# Mutations in an antibody Fv designed against NapD

The target is the chaperone NapD from Pseudovibrio: MNICGVLVTCEPGKTQEVSEAITALPGVEVHITNEETRQLVVTVEDTDETFADQQVVELHRTPGVVSAALTYHQFEPNTDPDLKAA

The starting Fv, with heavy chain (HC) and light chain (LC) each numbered sequentially: VH: EVQLVQSGAEVKKPGESLKISCKGSGYDFTDGAIGWVRQMPGKGLEWMGDITHLLLLTTYSEKFKVQVTISADKSISTAYLQWSSLKASDTAMYYCARTPPRGSDPHRRSYVYWGQGTLVTVSS VL: DIVMTQTPLSLSVTPGQPASISCRSSQSLVTSKGTILLHWYLQKPGQSPQLLIYKASNRDSGVPDRFSGSGSGTDFTLKISRVEAEDVGVYYCSQARYRPATFGQGTKVEIK

Predicted structure:
Amino acid sequence: MNICGVLVTCEPGKTQEVSEAITALPGVEVHITNEETRQLVVTVEDTDETFADQQVVELHRTPGVVSAALTYHQFEPNTDPDLKAA
Amino acid sequence: EVQLVQSGAEVKKPGESLKISCKGSGYDFTDGAIGWVRQMPGKGLEWMGDITHLLLLTTYSEKFKVQVTISADKSISTAYLQWSSLKASDTAMYYCARTPPRGSDPHRRSYVYWGQGTLVTVSS
Amino acid sequence: DIVMTQTPLSLSVTPGQPASISCRSSQSLVTSKGTILLHWYLQKPGQSPQLLIYKASNRDSGVPDRFSGSGSGTDFTLKISRVEAEDVGVYYCSQARYRPATFGQGTKVEIK
């Protein structure tokens, strides 16, 4: 199970647009939006189709994103499908 | 063209440190991940771990997690594999390989491009 | 870790004859969306591995059409319809559904 915590900083005026775009990415959830700092607190988890640590690259490729800083990374090897979060 | 060029062969003694390199060219280095694969003499392939170059995120196989360090320097498009104290059992060929991380890329999770390998020999 | 089992481990083939390599995984390599995360690599003598087949049945760029892959779930096959001298090497199946990625033991293909 692979989980990443990410602080996403957005271009001026782009916070909501970015939030909507990245929420559509597999395994991505926006937990907090701070309009004053233009920052989003985001988690990225493994899915059946994506690895979280490789999926975070898509955050940087999203139009309107200035930066994405890793705040948390946890990886546990998972060889049993019943243990893997889907 | 996409190329991964690894540093040259190494002959070391047990207890010595070593850092080998894998330089990428012909692609956006921040696009994708570099994995490291070990091949012991006469044996098959073992995945050691990988690094996403954009965020410098590393993921290790449990077997290798405390034995090696995977790192990268984005400014020179180079990934590294490092030992602080080599053992004779580290004698092997080490390959770096690239996988595209993009969700729409049909090759995702496959190693499409490989370095030429770095032979590491550790003997007393 | 997911165990990948290849059979045979060694194969001696007359030029122009077919070859078949089996790969079996300890767990399903098919995702909930139907993606099959099983790949085949070829390592020719003295060379790095090269991607041959991705997602069970898709040939990588430049791979001759005499190579074909099939299978789903836990049971996969690589076929070479007509073996040529340049096909000599060790063939590995690999699963990419789970971490760590794991490889089969390899199947050494030789010309007799």
């Amino acid at each position: 199970m692979n989980i990443c915590g990410v602080l996403v900083t957005c271009e001026p005026g782009k916070t909501q647009e970015v939030s909507e775009a990245i929420t559509a990415l597999p395994g991505v959830e926006v937990h907090i939006t701070n309009e004053e700092t233009r920052q989003l607190v985001v988690t990225v988890e493994d899915t059946d189709e994506t690895f979280a640590d490789q999926q975070v690259v898509e955050l940087h490729r999203t139009p309107g994103v200035v930066s994405a800083a890793l705040t948390y990374h946890q990886f546990e090897p998972n060889t049993d499908p019943d243990l893997k979060a889907a | 063209e996409v190329q991964l060029v690894q540093s040259g062969a190494e002959v070391k003694k047990p207890g010595e440190s070593l850092k080998i390199s894998c330089k990428g060219s012909g692609y956006d280095f921040t696009d994708g991940a570099i994995g490291w694969v070990r091949q012991m003499p006469g044996k098959g392939l073992e995945w050691m771990g990988d690094i996403t170059h954009l965020l410098l995120l590393t993921t290790y196989s449990e077997k290798f997690k405390v034995q090696v360090t995977i790192s990268a320097d984005k400014s020179i498009s180079t990934a590294y594999l490092q030992w602080s104290s080599l053992k004779a059992s580290d004698t092997a060929m080490y390959y770096c390989a690239r996988t595209p991380p993009r969700g729409s890329d049909p090759h995702r999770r496959s190693y499409v491009y490989w370095g030429q390998g770095t032979l590491v020999t550790v003997s007393s | 870790d997911i165990v990948m089992t290849q059979t045979p481990l060694s194969l001696s083939v007359t030029p122009g004859q077919p070859a078949s390599i089996s790969c079996r995984s300890s767990q399903s390599l098919v995702t909930s969306k139907g993606t099959i995360l099983l790949h085949w690599y070829l390592q020719k003598p003295g060379q790095s591995p090269q991607l041959l087949i991705y997602k069970a049945s898709n040939r990588d760029s430049g791979v001759p059409d005499r190579f074909s892959g099939s299978g789903s779930g836990t049971d996969f096959t690589l076929k070479i319809s007509r073996v040529e001298a340049e096909d000599v090497g060790v063939y590995y199946c690999s699963q990419a559904r789970y971490r760590p990625a794991t490889f089969g033991q390899g199947t050494k293909v030789e010309i007799k």

All structures and binding effects are computed rather than measured, and may be mistaken.

## Design 1: arginine in place of LC Lys33, aspartate in place of LC Arg97

These residues lie in CDR-L1 and CDR-L3, and their contacts are unknown because the starting Fv has no reliable placement on NapD. The pair of mutations is predicted to be deleterious. The mutant is not reliably placed either, leaving no structural explanation.

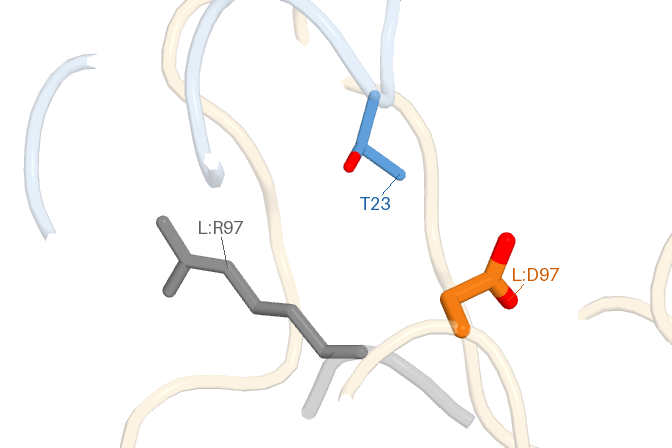
Aspartate (orange) in place of LC Arg97 (gray), with target Thr23 (blue) and the old binder overlaid on the new pose. These views use one predicted model apiece and draw its polar contacts as dashes; some don't hold up in repeat predictions, and the text doesn't count them.

## Design 2: glutamate in place of LC Arg99

This mutation reverses a CDR-L3 charge that has no assignable partner in the starting Fv. The design comes out behind in the prediction. Its binding mode remains uncertain, and the starting Fv stays the parent sequence.

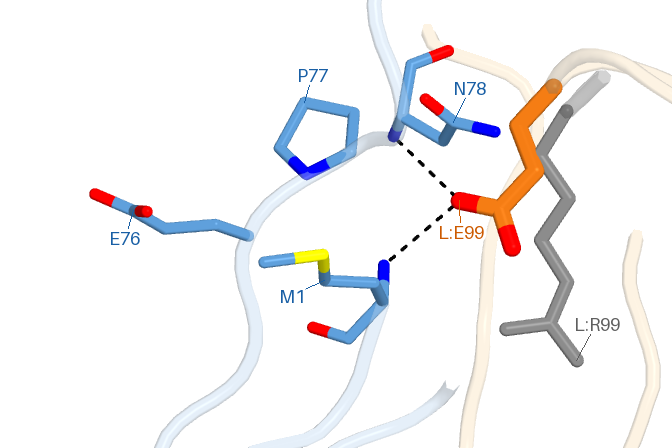
Glutamate in place of LC Arg99, with target Met1, Glu76, Pro77 and Asn78 and the old binder overlaid on the new pose.

## Design 3: isoleucine in place of HC Leu57, leucine in place of HC Arg102

Neither Leu57 in CDR-H2 nor Arg102 in CDR-H3 has defined contacts. Predicted affinity is higher, and both mutations are carried forward. The complex now takes a definite shape: HC Ile57 rests against target Asp53, Val56, Leu70 and His73, and HC Leu102 against target Gln54 and Val57. Aliphatic side chains probably suit this partly nonpolar surface of helix and strand, although the two contributions cannot be separated.

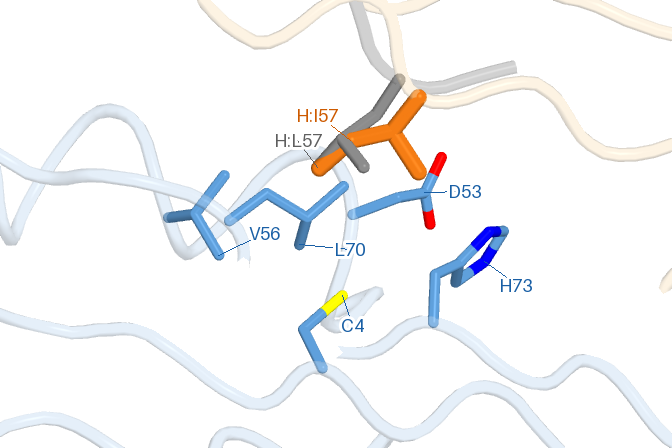
Isoleucine in place of HC Leu57, with target Cys4, Asp53, Val56, Leu70 and His73.

## Design 4: isoleucine in place of HC Arg109

In CDR-H3, Arg109 hydrogen-bonds to the backbone of target Glu49 and lies against target Phe51. The mutation is predicted to be neutral and is not kept. Isoleucine preserves only the Phe51 contact. Neighboring HC Arg108 may compensate, since it gains a bond to the target Asp48 backbone and packing with target Glu49 and Phe51.

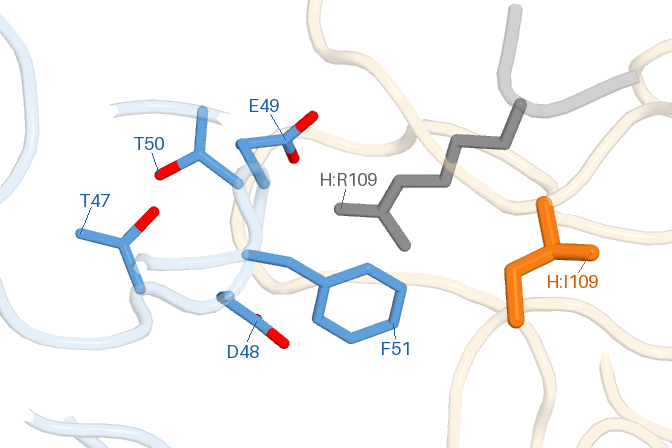
Isoleucine in place of HC Arg109, with target Thr47 through Phe51.

## Design 5: tyrosine in place of HC Leu55, tryptophan in place of HC Gly103, asparagine in place of LC Thr31

HC Leu55 (CDR-H2) contacts target Val56, and HC Gly103 (CDR-H3) grazes target Glu58. LC Thr31 (CDR-L1) sits against target Asp48 and Glu49, hydrogen-bonding to the latter. Predicted affinity is lower than for the parent sequence. The Fv no longer docks reliably; the added aromatic bulk may fit poorly, but no single mutation can be blamed.

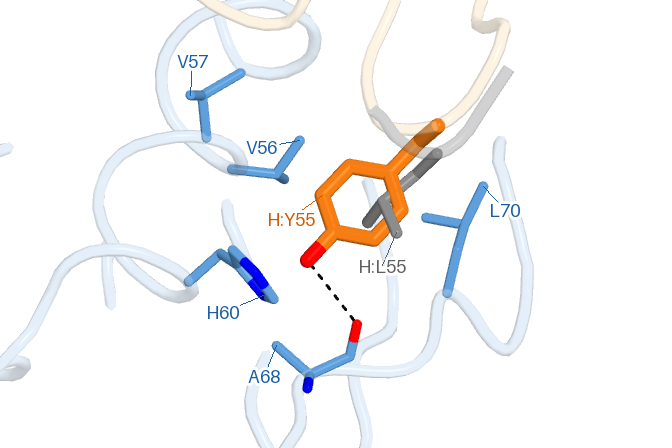
Tyrosine in place of HC Leu55, with target Val56, Val57, His60, Ala68 and Leu70.

## Design 6: valine in place of HC Arg109, asparagine in place of LC Ser32, glutamate in place of LC Arg99

HC Arg109 engages target Glu49 and Phe51, while LC Ser32 (CDR-L1) hydrogen-bonds to target Asp48 through both backbone and side chain. LC Arg99 forms a salt bridge with target Asp53 and contacts target Phe51 and Phe75. The combination is predicted to be strongly deleterious, and no dependable binding mode remains. A likely contributor is glutamate facing Asp53, which would turn attraction into repulsion; that mutation is also unfavorable alone in design 2.

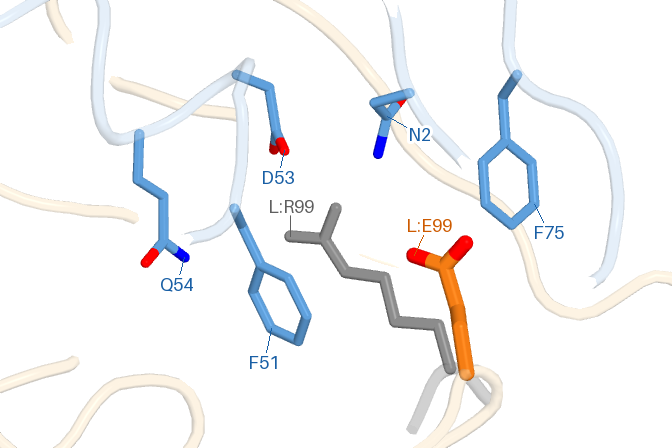
Glutamate in place of LC Arg99, overlaid on the earlier pose, with target Asn2, Phe51, Asp53, Gln54 and Phe75.

## Design 7: isoleucine in place of HC Thr99

This CDR-H3 threonine makes only marginal contact with target Gln54. The design comes out ahead in the prediction and becomes the parent sequence. Isoleucine is just as peripheral, but HC Leu102 gains packing with target Gln55 and Glu58 and a backbone hydrogen bond to Glu58. HC Asp50 no longer sits near the like-charged target Asp53, while HC Leu54 loses target Val57. The benefit therefore seems indirect, perhaps arising from how the loop is seated.

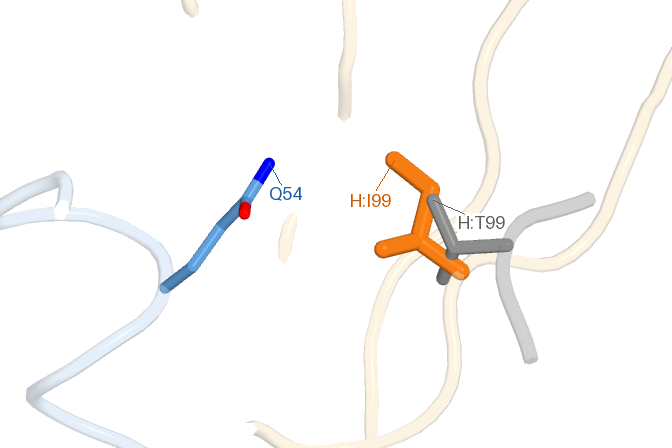
Isoleucine in place of HC Thr99, with target Gln54.

## Design 8: asparagine in place of HC Arg108, lysine in place of LC Tyr98

HC Arg108 (CDR-H3) hydrogen-bonds to the target Glu49 backbone, and LC Tyr98 (CDR-L3) brushes target Phe51. Predicted affinity is essentially unchanged, so the parent sequence stands. Asparagine makes no persistent contact, and lysine only skims target Phe51 and Asp82. The arginine's bond appears dispensable, unless the lysine offsets its loss.

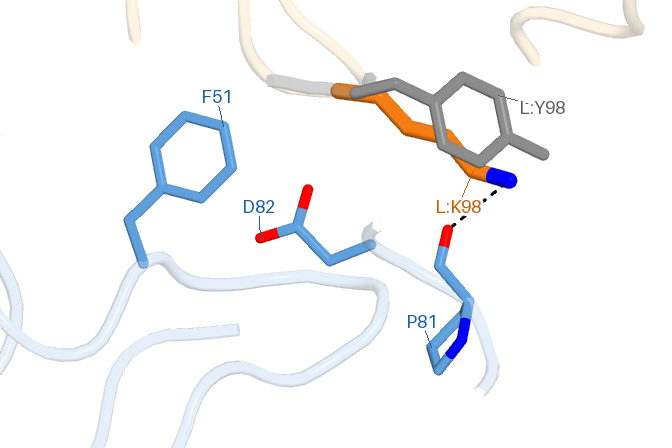
Lysine in place of LC Tyr98, with target Phe51, Pro81 and Asp82.

## Design 9: valine in place of HC Thr52, proline in place of HC Leu56, lysine in place of HC Arg109

In CDR-H2, Thr52 contacts target Asp53 and hydrogen-bonds to its backbone, whereas Leu56 has no stable partner. HC Arg109 bonds to the backbone of target Asp48 and Glu49 and touches target Thr50 and Phe51. Together the mutations are predicted to be beneficial, and all are retained.

HC Val52 keeps the Asp53 packing, HC Pro56 grazes target Leu70, and HC Lys109 makes no lasting contact. HC Leu55 gains target Ala69, and HC Leu102 gains target Gln54. This packing or a stiffer CDR-H2 may help, but the contacts explain the result poorly: hydrogen bonds are lost, and HC Asp50 again approaches target Asp53.

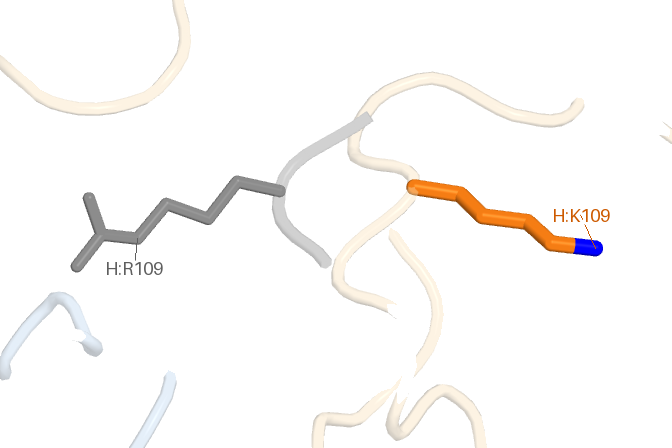
Lysine in place of HC Arg109, with the old binder overlaid on the new pose and no target residue near enough to draw.

## Design 10: isoleucine in place of HC Thr58, proline in place of HC Arg108, arginine in place of HC Lys109

HC Thr58 (CDR-H2) lightly touches target His73, HC Arg108 bonds to the target Glu49 backbone, and HC Lys109 has no steady partner. In the prediction, this design falls behind. Ile58 stays marginal and Pro108 is disengaged, while Arg109 recovers its bonds to the target backbone. However, HC Leu102 loses its packing and hydrogen bond with target Glu58, possibly because proline reshapes CDR-H3.

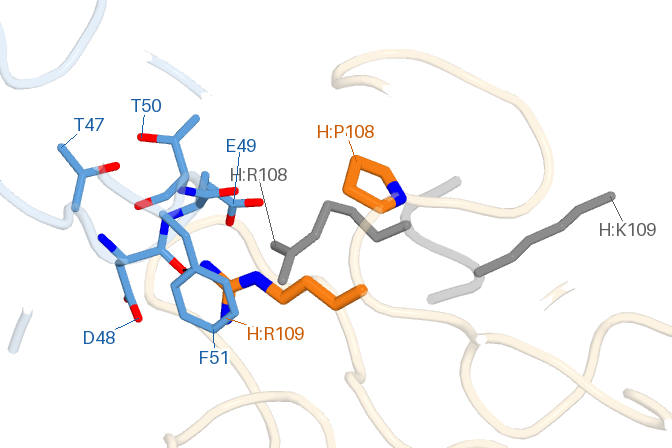
Arginine in place of HC Lys109 and proline in place of HC Arg108, with target Thr47 through Phe51 and the old binder overlaid on the new pose.

## Design 11: tyrosine in place of HC Val52, valine in place of HC Pro56

HC Val52 lies against target Asp53, and HC Pro56 just reaches target Leu70. Predicted affinity is much lower. Tyrosine spreads across target Asp53, Gln54 and Val57, and the new valine remains peripheral. HC Leu55 exchanges target Ala69 and Leu70 for Ala68. The large ring or the loss of proline may disturb CDR-H2, outweighing the wider contact.

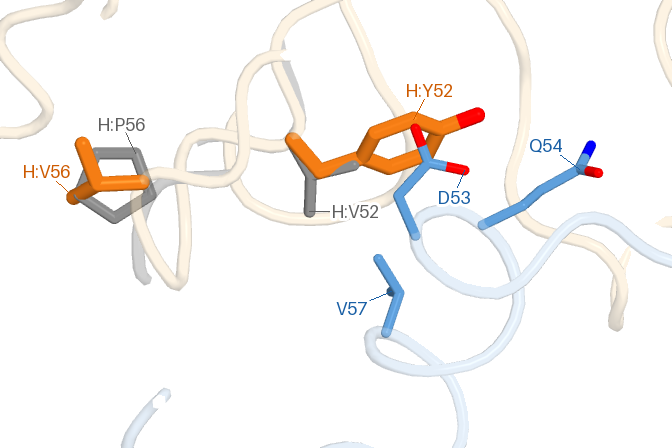
Tyrosine in place of HC Val52 and valine in place of HC Pro56, with target Asp53, Gln54 and Val57.

## Design 12: tyrosine in place of HC Thr59, histidine in place of HC Gly103, histidine in place of LC Lys33

HC Thr59 (CDR-H2) hydrogen-bonds to target Asn2 and Asp53 and contacts target Phe75. The HC Gly103 backbone bonds to target Glu58, and LC Lys33 rests on target Glu49. The set is predicted to be beneficial and enters the parent sequence.

Each replacement keeps those interactions and extends them. HC Tyr59 adds packing with target Asn2, Asp53 and His73. HC His103 adds packing and hydrogen bonds with target Glu58 and Arg61, and LC His33 bonds to target Glu49 through backbone and side chain. HC Leu55 moves from target Ala69 and Leu70 to Asp53 and Val57, and HC Asp50 is no longer close to target Asp53. Rings that both pack and hydrogen-bond plausibly suit these polar sites, though no one mutation can be credited.

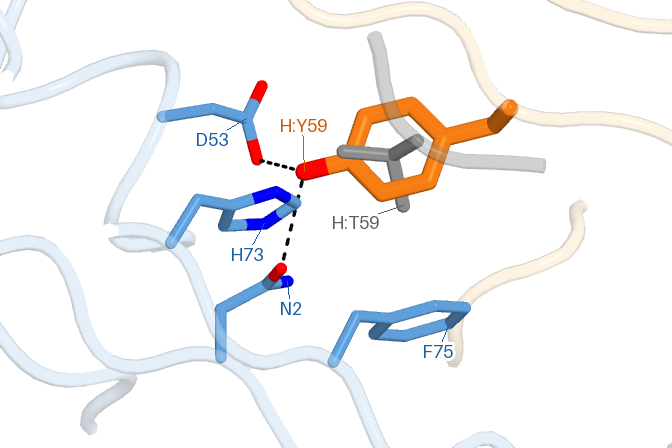
Tyrosine in place of HC Thr59, with target Asn2, Asp53, His73 and Phe75.

## Design 13: aspartate in place of HC Leu54, isoleucine in place of HC Leu55, asparagine in place of HC Tyr59

Within CDR-H2, Leu54 contacts target His60, Leu55 covers target Asp53, Val56 and Val57, and Tyr59 spans target Asn2, Asp53, His73 and Phe75. The design comes out far behind in the prediction and cannot be reliably positioned. Removing nonpolar surface while adding negative charge near an acidic target is a plausible cause.

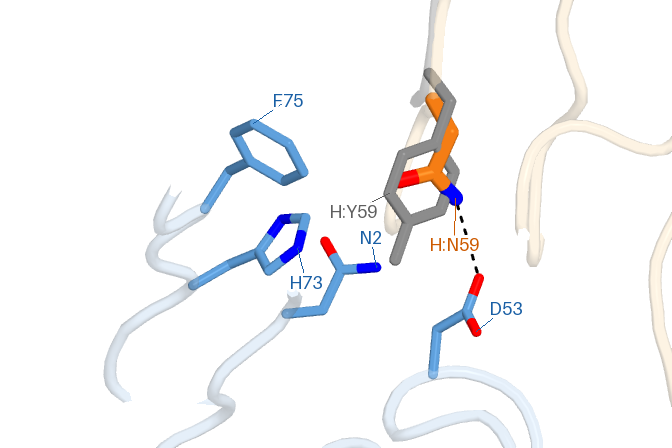
Asparagine in place of HC Tyr59, with target Asn2, Asp53, His73 and Phe75.

## Design 14: lysine in place of HC Leu102

The leucine nestles against target Thr50, Gln54, Gln55 and Glu58, and its backbone bonds to Glu58. This single mutation sharply lowers predicted affinity. Lysine retains only the Glu58 interactions, without forming a salt bridge, and HC Leu55 loses target Val57. Despite the nearby acid, the site appears to need nonpolar packing more than positive charge, in keeping with the replacement of arginine in design 3.

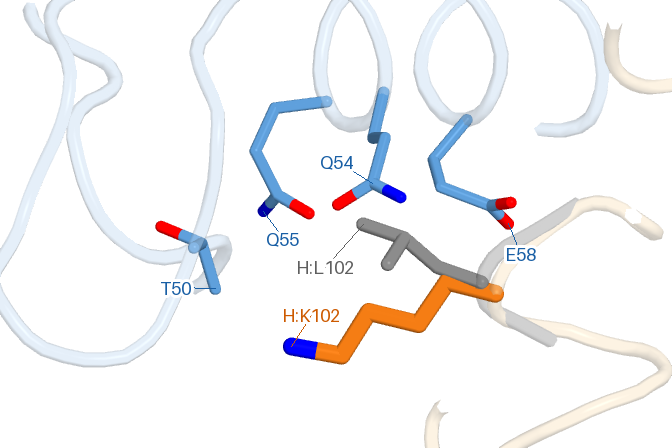
Lysine in place of HC Leu102, with target Thr50, Gln54, Gln55 and Glu58.

## Design 15: isoleucine in place of HC Pro56, histidine in place of HC Ile57, asparagine in place of HC Arg108

HC Pro56 grazes target Leu70, HC Ile57 lies on target Leu70 and His73, and HC Arg108 bonds to the target Glu49 backbone. A strongly deleterious effect is predicted. The Fv shifts, with HC His57 bonding to target Asp53 and contacting target Phe75, while the other new residues make little or no contact. HC Tyr59 loses target Asn2, and HC Leu55 loses target Val57. Because HC Asn108 is tolerated in design 8, the CDR-H2 mutations are the likelier cause.

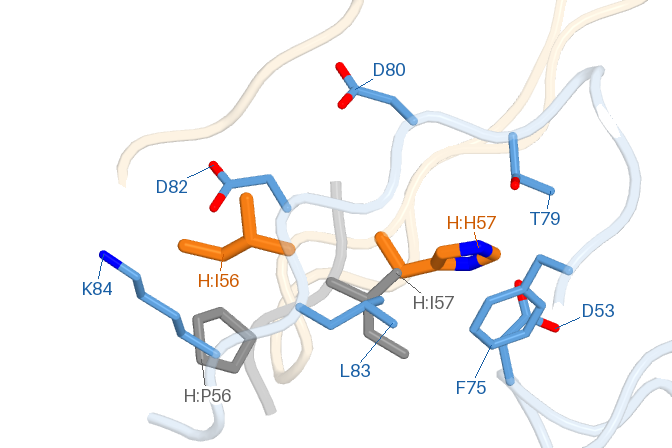
Histidine in place of HC Ile57 and isoleucine in place of HC Pro56, with target residues including Asp53, Phe75 and Asp82.

## Design 16: phenylalanine in place of HC Tyr59, asparagine in place of LC Ser32, tryptophan in place of LC His33

All three parent residues form hydrogen bonds: HC Tyr59 with target Asn2 and Asp53, LC Ser32 with target Asp48, and LC His33 with target Glu49. Predicted affinity is far lower, and the binding mode becomes uncertain. Phenylalanine lacks the bonding hydroxyl, and larger CDR-L1 residues may fit the acidic loop poorly. LC Asn32 also occurs in design 6 but is never tested alone.

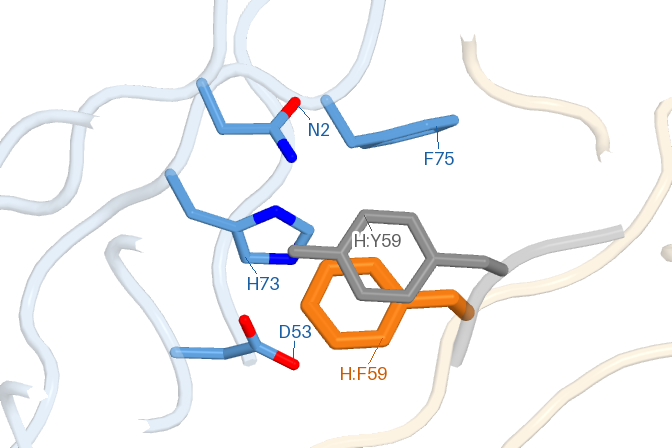
Phenylalanine in place of HC Tyr59, with target Asn2, Asp53, His73 and Phe75.

## Final sequence and predicted preferences of NapD

Design 12 is the best overall, with a confidently modelled interface and much higher predicted affinity than the starting Fv. It carries HC Val52, Pro56, Ile57, Tyr59, Ile99, Leu102, His103 and Lys109, together with LC His33.

Its sequence is: VH: EVQLVQSGAEVKKPGESLKISCKGSGYDFTDGAIGWVRQMPGKGLEWMGDIVHLLPITYYSEKFKVQVTISADKSISTAYLQWSSLKASDTAMYYCARIPPLHSDPHRKSYVYWGQGTLVTVSS VL: DIVMTQTPLSLSVTPGQPASISCRSSQSLVTSHGTILLHWYLQKPGQSPQLLIYKASNRDSGVPDRFSGSGSGTDFTLKISRVEAEDVGVYYCSQARYRPATFGQGTKVEIK

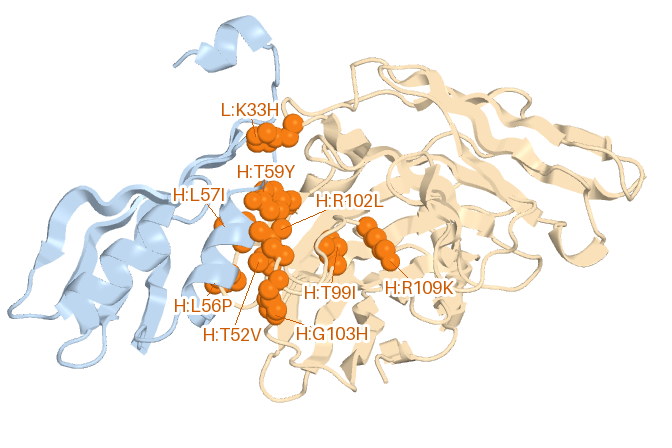
The final complex, with NapD pale blue, the Fv pale orange and side chains that differ from the start as orange spheres.

The predictions favor aliphatic residues at HC 52, 54, 55 and 57, against the target helix from Asp53 to His60 and the adjoining Leu70 and His73. Leucine at HC 102, on the same helix, has especially direct support. Isoleucine at HC 99 also helps, apparently indirectly.

Around this patch, the favored side chains are polar. HC Tyr59 bonds to target Asn2 and Asp53, and HC His103 to target Glu58 and Arg61. LC Thr31, Ser32 and His33 hold the target Asp48–Glu49 loop, while LC Arg97 and Arg99 form salt bridges with target Asp48 and Asp53, respectively. Bonds from HC 108 or 109 to the target backbone seem less important.

The predictions argue against positive charge at HC 102 and glutamate at LC 99. With less certainty, because the mutations come in groups, they also disfavor aspartate at LC 97, aromatic bulk at HC 52 or 55, polar residues at HC 54 or 57, proline at HC 108, and replacement of HC Tyr59 or the hydrogen-bonding residues of CDR-L1.